# Editing a nanobody against a CENP-V/GFA domain-containing protein

The target is a CENP-V/GFA domain-containing protein from Pseudomonadota.

Target sequence: MTDQIATGSCQCGKIRYSLLAPSRELHHCHCSMCRKCHASMFGTYATIQREYFLLEEGKEHLTTHLTTSDVHRHFCSGCGAHIYIDVDWEPDLVWFTPGTIDTGHPQHPVETERHIWVGSKNPLYSITGDLPKHEEFD

Starting nanobody sequence, numbered sequentially along the chain: QVQLQESGGGLVQAGGSLRLSCAASAATIEFYIMGWYRQAPGKERAAAAAATSDGRTFAADSVKGRFTISRDNAKNTVYLQMNSLKPEDTAVYYCAAEETYSIDWKYWGQGTQVTVSS

Predicted complex (target, then binder):
């Protein structure tokens, strides 16, 4: 038996990963760096302990872009899909993109779902629903 | 800094079994994520099985129920028990190790060939 609870991949399929444990939380980030890196109104991430984020295939197709504060953003060199972020001051954690999940679920506690950095939200987008809204990370 | 050496590959008939061994040196494997990757001709290297330092395991869908990873920290060795082998399991199998705060599989053995004849 395996402890795999979810799988994901980039759009072209060259990069594949598995989640081996529940994620800590899930958030929708409205900061300008996340919006620009994803070419989207916000970026969605879930947080997992690094050792539970297994890169199954395609490590050689990852490219890294460094944004401020030693934040490393990893994306597919072939199709541009962003897969995960790691940061120098949190070496035990990975923020992966649940939009790339193919099967399963991150199994994060539902009460952790929230919008962050909402003060930087793009004015063309209106947040709907009842999720908490935070001005900063928490 | 950990060094890895695979053994146990070879030629086997379909339906047979093999056990691969990966002996580690220069560091203990207790706090490493250990994995077995394989590369078939013309394909990219992909994980077949892996084990976290705290004992969580992964097996690829194509090998679930047939392959079992295990480790013996006292012998500093990781095993892959491969049962009900199929011709599509033919590949070079690589032992890999990674520190628990990294996901970039940094340490690799030289590989061992497994060939499954029909």
């Amino acid at each position: 038996m395996t402890d795999q609870i979810a799988t994901g991949s980039c759009q072209c399929g060259k990069i594949r990963y598995s989640l081996l444990a529940p994620s800590r939380e899930l958030h929708h980030c409205h900061c300008s760096m996340c919006r620009k890196c994803h070419a989207s109104m916000f970026g969605t991430y879930a947080t997992i302990q690094r050792e539970y984020f297994l890169l199954e295939e395609g490590k050689e197709h990852l490219t890294t872009h460094l944004t401020t504060s030693d934040v490393h953003r990893h994306f597919c060199s072939g199709c541009g899909a962003h897969i995960y972020i790691d940061v120098d001051w949190e070496p035990d954690l990975v923020w992966f993109t649940p939009g790339t999940i193919d099967t399963g679920h991150p199994q994060h506690p539902v009460e952790t779902e929230r919008h962050i950095w909402v003060g930087s939200k793009n004015p063309l987008y209106s947040i709907t629903g009842d999720l908490p809204k935070h001005e900063e990370f928490d | 800094q950990v060094q890895l050496q695979e053994s146990g590959g070879g030629l086997v008939q379909a339906g047979g079994s093999l056990r691969l061994s990966c002996a580690a040196s220069a560091a203990t494997i207790e706090f490493y994520i250990m994995g077995w990757y394989r590369q078939a001709p013309g394909k990219e290297r992909a994980a077949a099985a892996a084990a976290t330092s705290d004992g969580r395991t992964f097996a690829a869908d194509s090998v679930k129920g047939r392959f079992t990873i295990s480790r013996d920290n006292a012998k500093n060795t990781v095993y892959l028990q491969m049962n009900s082998l199929k011709p599509e399991d033919t590949a070079v199998y690589y032992c890999a190790a990674e520190e628990t705060y990294s996901i970039d599989w940094k340490y690799w053995g030289q590989g061992t060939q497994v060939t499954v004849s029909s």

All structures and binding outcomes here are computed predictions, and none comes from an experiment.

## Mutant 1: S53D and R56H

In the binder's CDR2, S53 hydrogen-bonds to target E51, while R56 rests against target D3, A21 and Y52 and bonds to the L20 backbone. With both edits in place, predicted engagement is far worse than for the starting design, which remains the parent sequence.

The mutant has no reliable pose. Replacing a hydroxyl with a negative charge beside target E51 is a plausible cause, but the two edits are not separated.

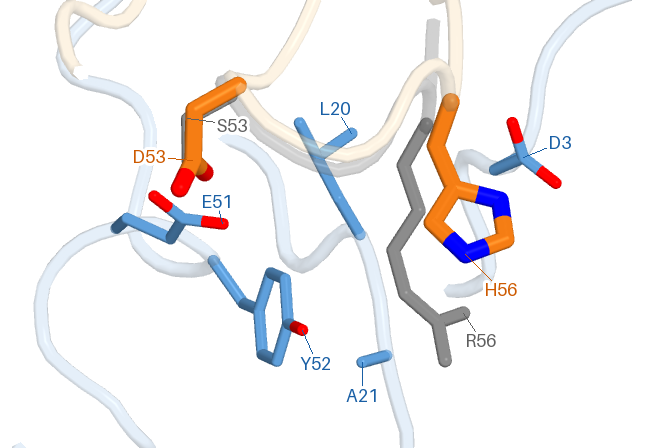
R56H and S53D, laid onto the parent pose near target D3, L20, A21, E51 and Y52, with old side chains gray, new ones orange and target residues blue. The close-ups each come from a single predicted structure, whose polar contacts are dashed; the text goes by what most predictions agree on, which may be fewer bonds.

## Mutant 2: S53G and T100Q

Both binder residues meet target E51, S53 through its hydrogen bond and T100, in CDR3, through packing. According to the model, the pair likely diminishes binding greatly, and it is dropped.

No dependable complex emerges. Glycine removes the hydroxyl and may loosen CDR2, though the glutamine could also contribute.

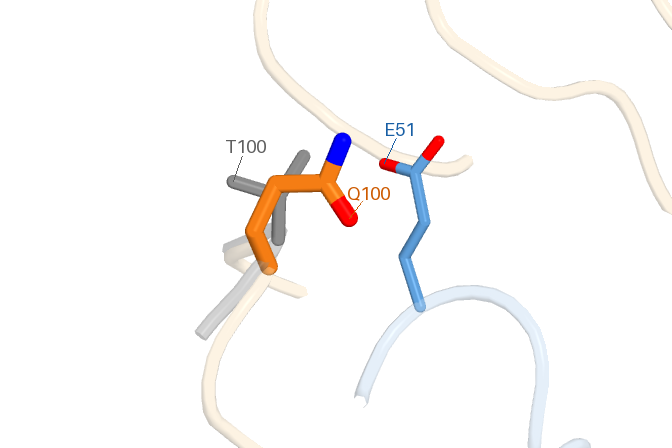
T100Q, overlaid on the parent pose beside target E51.

## Mutant 3: A50L

Binder A50, in CDR2, sets its methyl group against target L54. Predicted affinity falls sharply after A50L, so the parent sequence keeps alanine.

The model cannot place this mutant with confidence. The space against target L54 probably has too little room for leucine.

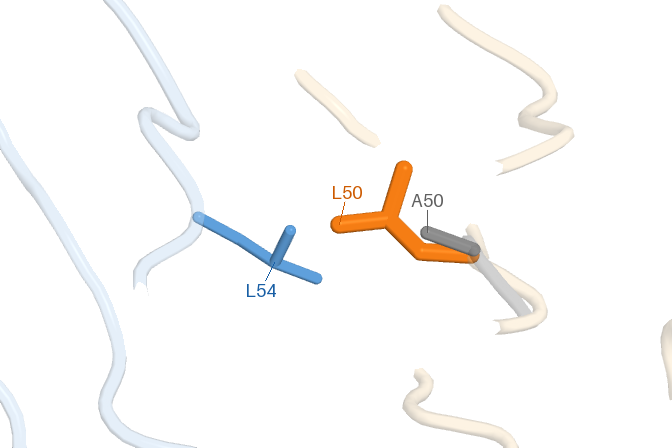
A50L next to target L54.

## Mutant 4: S53E

This edit changes only binder S53, the hydrogen-bond partner of target E51. The mutant is predicted to engage the target far less tightly than the parent sequence and is discarded.

Its pose is too uncertain to interpret. A small hydrogen-bond donor seems to suit target E51, whereas glutamate is longer, cannot donate and brings a repelling charge.

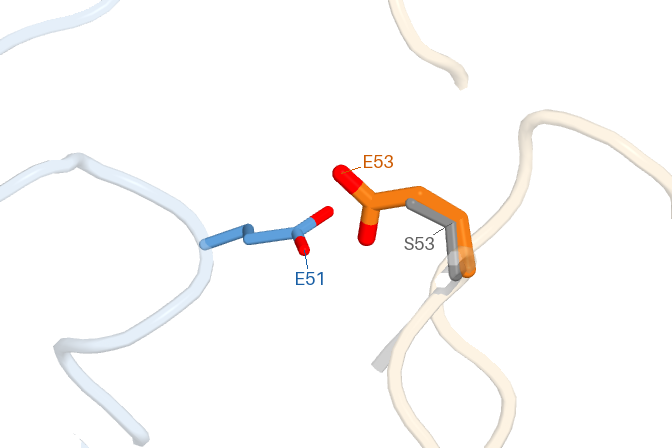
S53E, superimposed on the parent pose beside target E51.

## Mutant 5: E98R and T100K

In CDR3, binder E98 has no stable target contact, and T100 leans on target E51. With these edits, modelled engagement is better, and the mutant becomes the parent sequence.

R98 hydrogen-bonds to the backbone of target R50 and F53, while K100 keeps the packing against E51. Elsewhere, binder T57 gains a bond to target D3, and binder F58 and A59 pick up contacts with target Q4 as binder K64 loses its bond there. Arginine's reach toward backbone carbonyls may explain the gain, as may added positive charge near target E51. Neither edit can be credited alone.

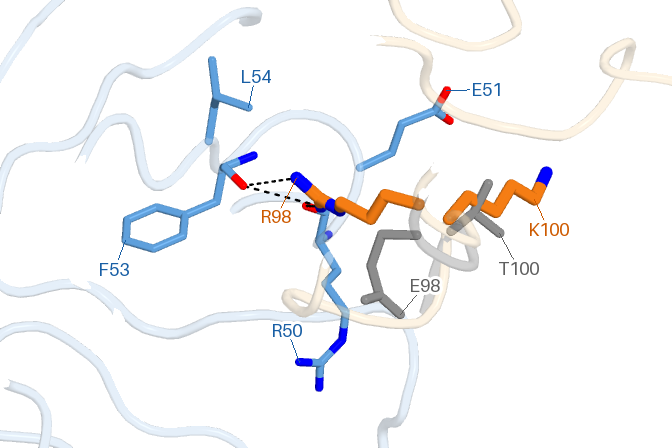
E98R and T100K with target R50, E51, F53 and L54.

## Mutant 6: I33V and Y101T

Binder I33, in CDR1, touches target E51. Binder Y101, in CDR3, lies against target D92 and bonds through its own backbone to target R50. The model suggests that the pair enhances binding, and both edits carry forward.

V33 still touches target E51, and T101 keeps the backbone bond while packing against target P91. Binder R98 adds a bond to the target E51 backbone. Smaller side chains may let the loops settle closer, though their separate effects are unknown.

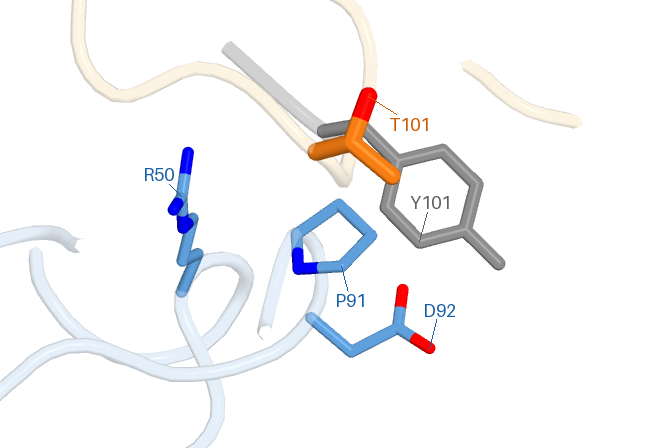
Y101T with target R50, P91 and D92.

## Mutant 7: T28D

Binder T28 sits in CDR1 without a lasting target contact. Computed affinity is roughly maintained after T28D, and the parent sequence stays as it is.

D28 finds no partner either, so its charge probably lies too far away to matter.

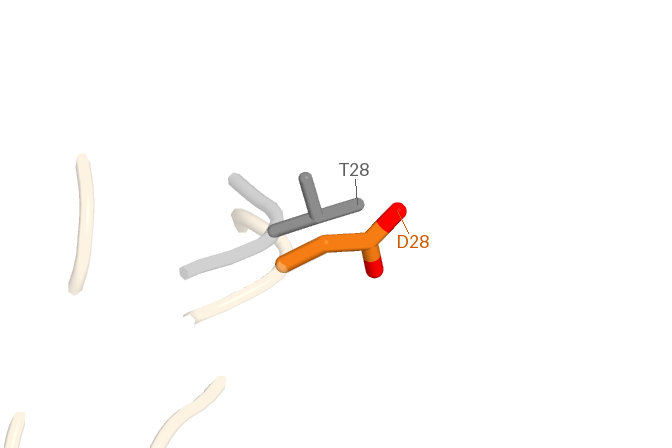
T28D, with no target residue near enough to draw.

## Mutant 8: E30T

Binder E30, also in CDR1, makes no consistent contact with the target. The mutant is expected to bind about as tightly as the parent sequence, and the edit is not kept.

T30 likewise stays off the interface, suggesting that binding depends little on this charge.

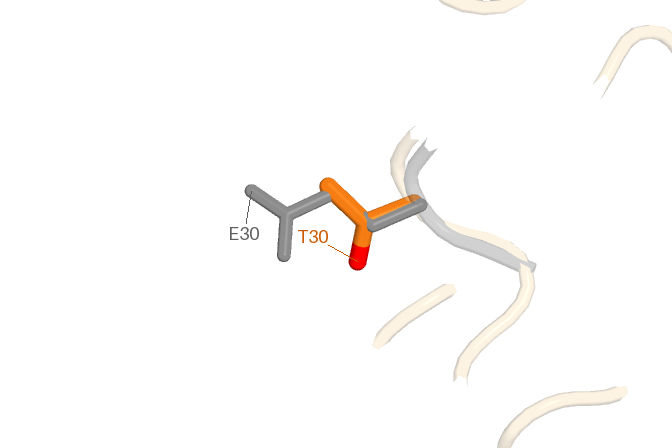
E30T, with no target residue within drawing range.

## Mutant 9: R98L

Binder R98 reaches from CDR3 to the backbone of target R50, E51 and F53. With leucine in its place, predicted engagement is worse than for the parent sequence, so arginine stays.

L98 holds no steady contact. Its hydrocarbon side chain cannot donate hydrogen bonds, which supports the idea that arginine's bonds contribute in their own right.

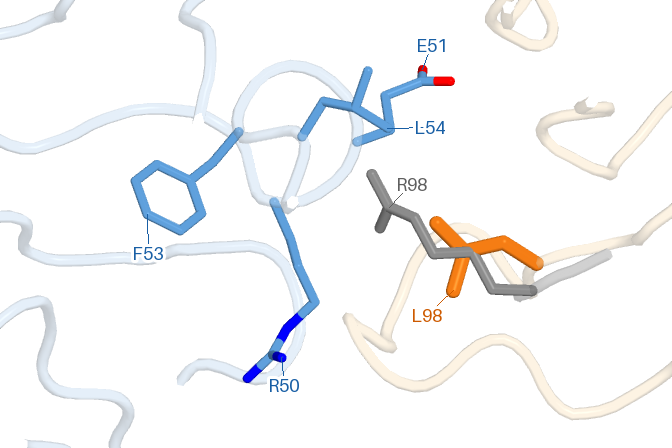
R98L with target R50, E51, F53 and L54.

## Mutant 10: R56I and F58V

In CDR2, binder R56 contacts target D3, L20, A21 and Y52, while binder F58 covers target Q4, S18, L20, L54 and E56. The model indicates a large loss of binding, and neither edit is retained.

I56 reaches only target Y52, and V58 only target Q4 and L20. Binder T57 loses its backbone bonds to target D3, and binder I103 loses contact with target L55. Valine is probably too small to span the ring's patch, although this pair alone cannot assign the blame.

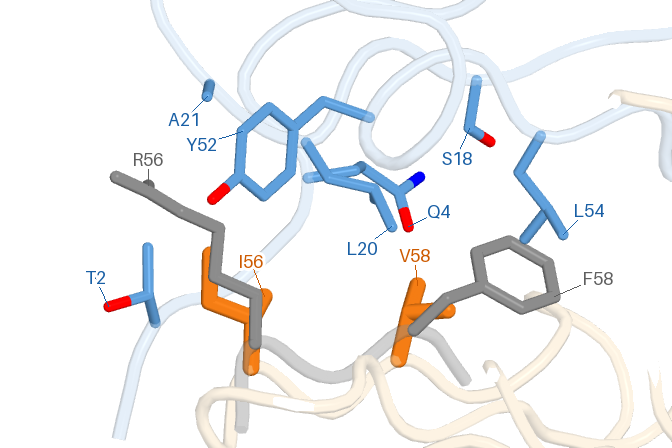
F58V and R56I with target T2, Q4, S18, L20, A21, Y52 and L54.

## Mutant 11: F31K and R56I

Binder F31, in CDR1, has no persistent contact, while R56 meets target D3, L20, A21 and Y52. Predicted affinity after both edits stays about level with the parent sequence, which is kept.

K31 gains no partner, I56 again touches only target Y52, and binder T57 loses a backbone bond to target D3. Unless F31K compensates, the extra contacts of R56 appear dispensable, pointing to F58V as the main liability in mutant 10.

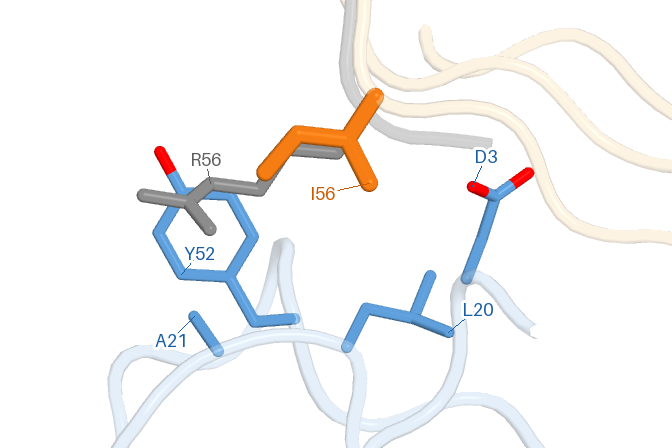
R56I with target D3, L20, A21 and Y52.

## Mutant 12: F58M and I103P

Binder F58 spans target Q4, S18, L20, L54 and E56. In CDR3, binder I103 nestles against target R50, F53, L55 and Y84. The mutant is modelled as binding less tightly than the parent sequence and is set aside.

M58 gives up target S18 and L54, and P103 retains only target R50. Binder A50 also loses target L54, and binder R56 loses target A21. Reduced hydrophobic packing is the likely cost, and either edit could be responsible.

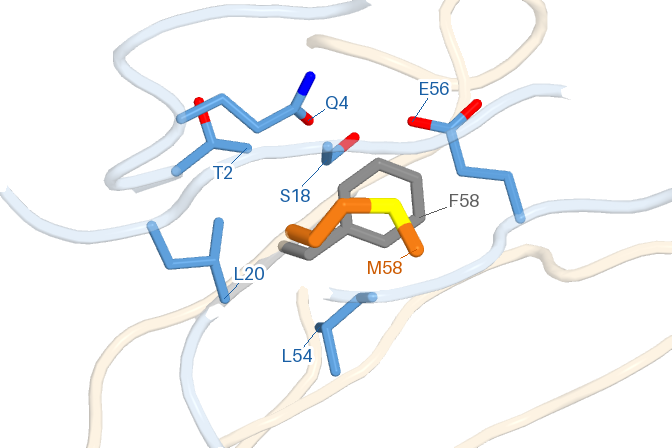
F58M with target T2, Q4, S18, L20, L54 and E56.

## Mutant 13: D54I

Binder D54, in CDR2, packs against and hydrogen-bonds to target Y52, close to the like charge of target E51. With D54I, computed engagement is worse, and the parent sequence stands.

I54 keeps only the packing on target Y52. The hydrogen bond seems to be worth more than relief from charge repulsion.

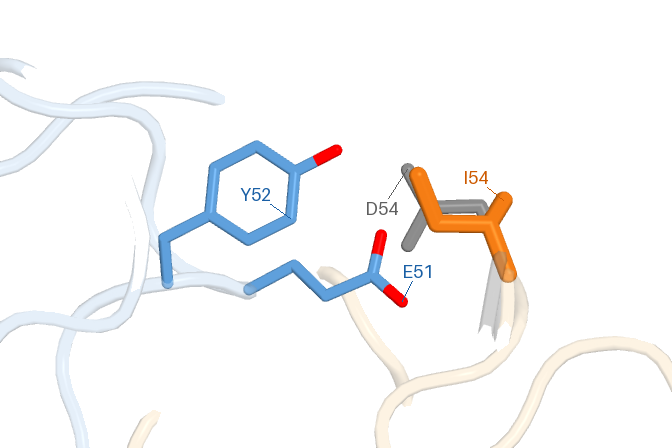
D54I with target E51 and Y52.

## Mutant 14: W105F

Binder W105, in CDR3, lies against target L54. By the model's account, W105F likely enhances binding, and it joins the parent sequence.

F105 touches the same leucine, so the contacts do not explain the gain. The smaller ring may simply fit more easily.

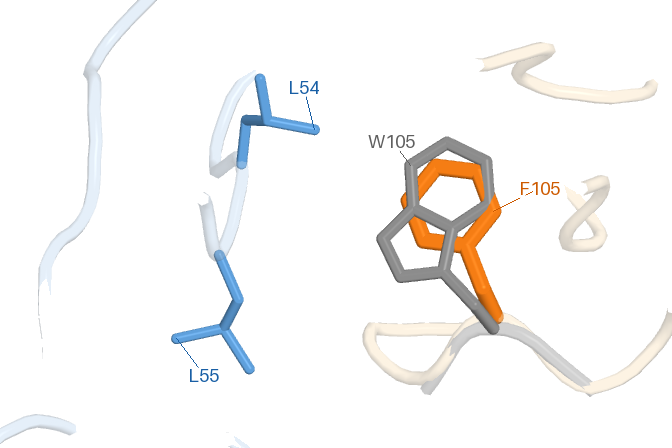
W105F with target L54 and L55.

## Mutant 15: D54F and T101F

Binder D54 bonds to target Y52, and the backbone of binder T101 bonds to target R50. Predicted affinity drops steeply relative to the parent sequence, and both edits are rejected.

F54 only grazes target E51 and Y52, while F101 meets target D92, and both hydrogen bonds disappear. Binder K100 also loses its packing and backbone bond with target E51, and framework E44 stops packing against target H61. The bulky rings may together displace the loops.

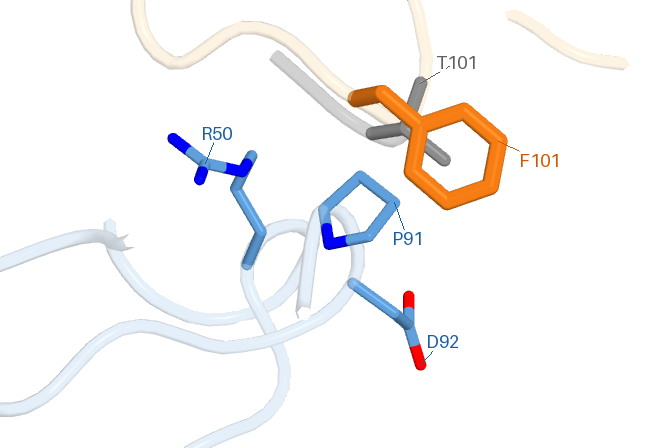
T101F with target R50, P91 and D92.

## Mutant 16: S53F and T101P

Binder S53 now bonds to target E51 through both side chain and backbone, and binder T101 has its backbone bond to target R50. The mutant is predicted to bind far less tightly than the parent sequence and is not kept.

Both backbone bonds persist in the model, but F53 trades the hydroxyl bond for packing. Binder K100 loses its hold on target E51, and binder I103 comes away from target R50. The missing hydroxyl fits every other S53 replacement, although proline may also distort CDR3.

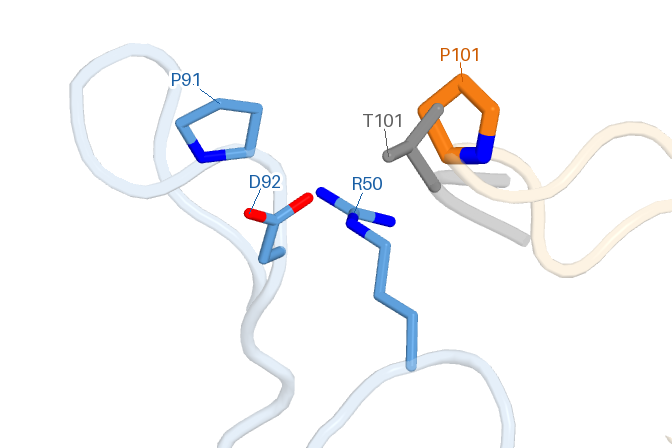
T101P with target R50, P91 and D92.

## The design with I33V, E98R, T100K, Y101T and W105F

Mutant 14 is the best design overall, with a confidently modelled interface and far better predicted binding than the start.

Final sequence: QVQLQESGGGLVQAGGSLRLSCAASAATIEFYVMGWYRQAPGKERAAAAAATSDGRTFAADSVKGRFTISRDNAKNTVYLQMNSLKPEDTAVYYCAAREKTSIDFKYWGQGTQVTVSS

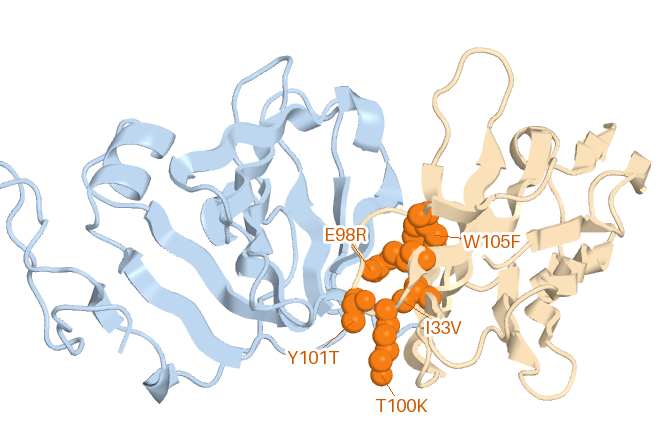
The whole final complex, with the target pale blue, the binder pale orange and side chains that differ from the start as orange spheres.

## What the predictions favor

Around target R50 to F53, the predictions favor hydrogen bonding from the binder: serine at 53, aspartate at 54 and arginine at 98. Binder V33, K100 and T101 suit this region too, though each arrives in a paired edit.

The target's hydrophobic surface around L20, L54 and L55 appears to prefer a small binder residue at 50, phenylalanine at 105 and probably an aromatic ring at 58 and isoleucine at 103. Binder Y37 and A47 bond to the target backbone, and binder D104 forms a salt bridge with target K59, but these positions are untested.

Binder positions 28 and 30, and apparently 31 and 56, tolerate the replacements in mutants 7, 8 and 11. The predictions argue against bulk at 50, losing the hydroxyl at 53, hydrophobic replacements at 54 or 98, and thinning the packing at 58 and 103.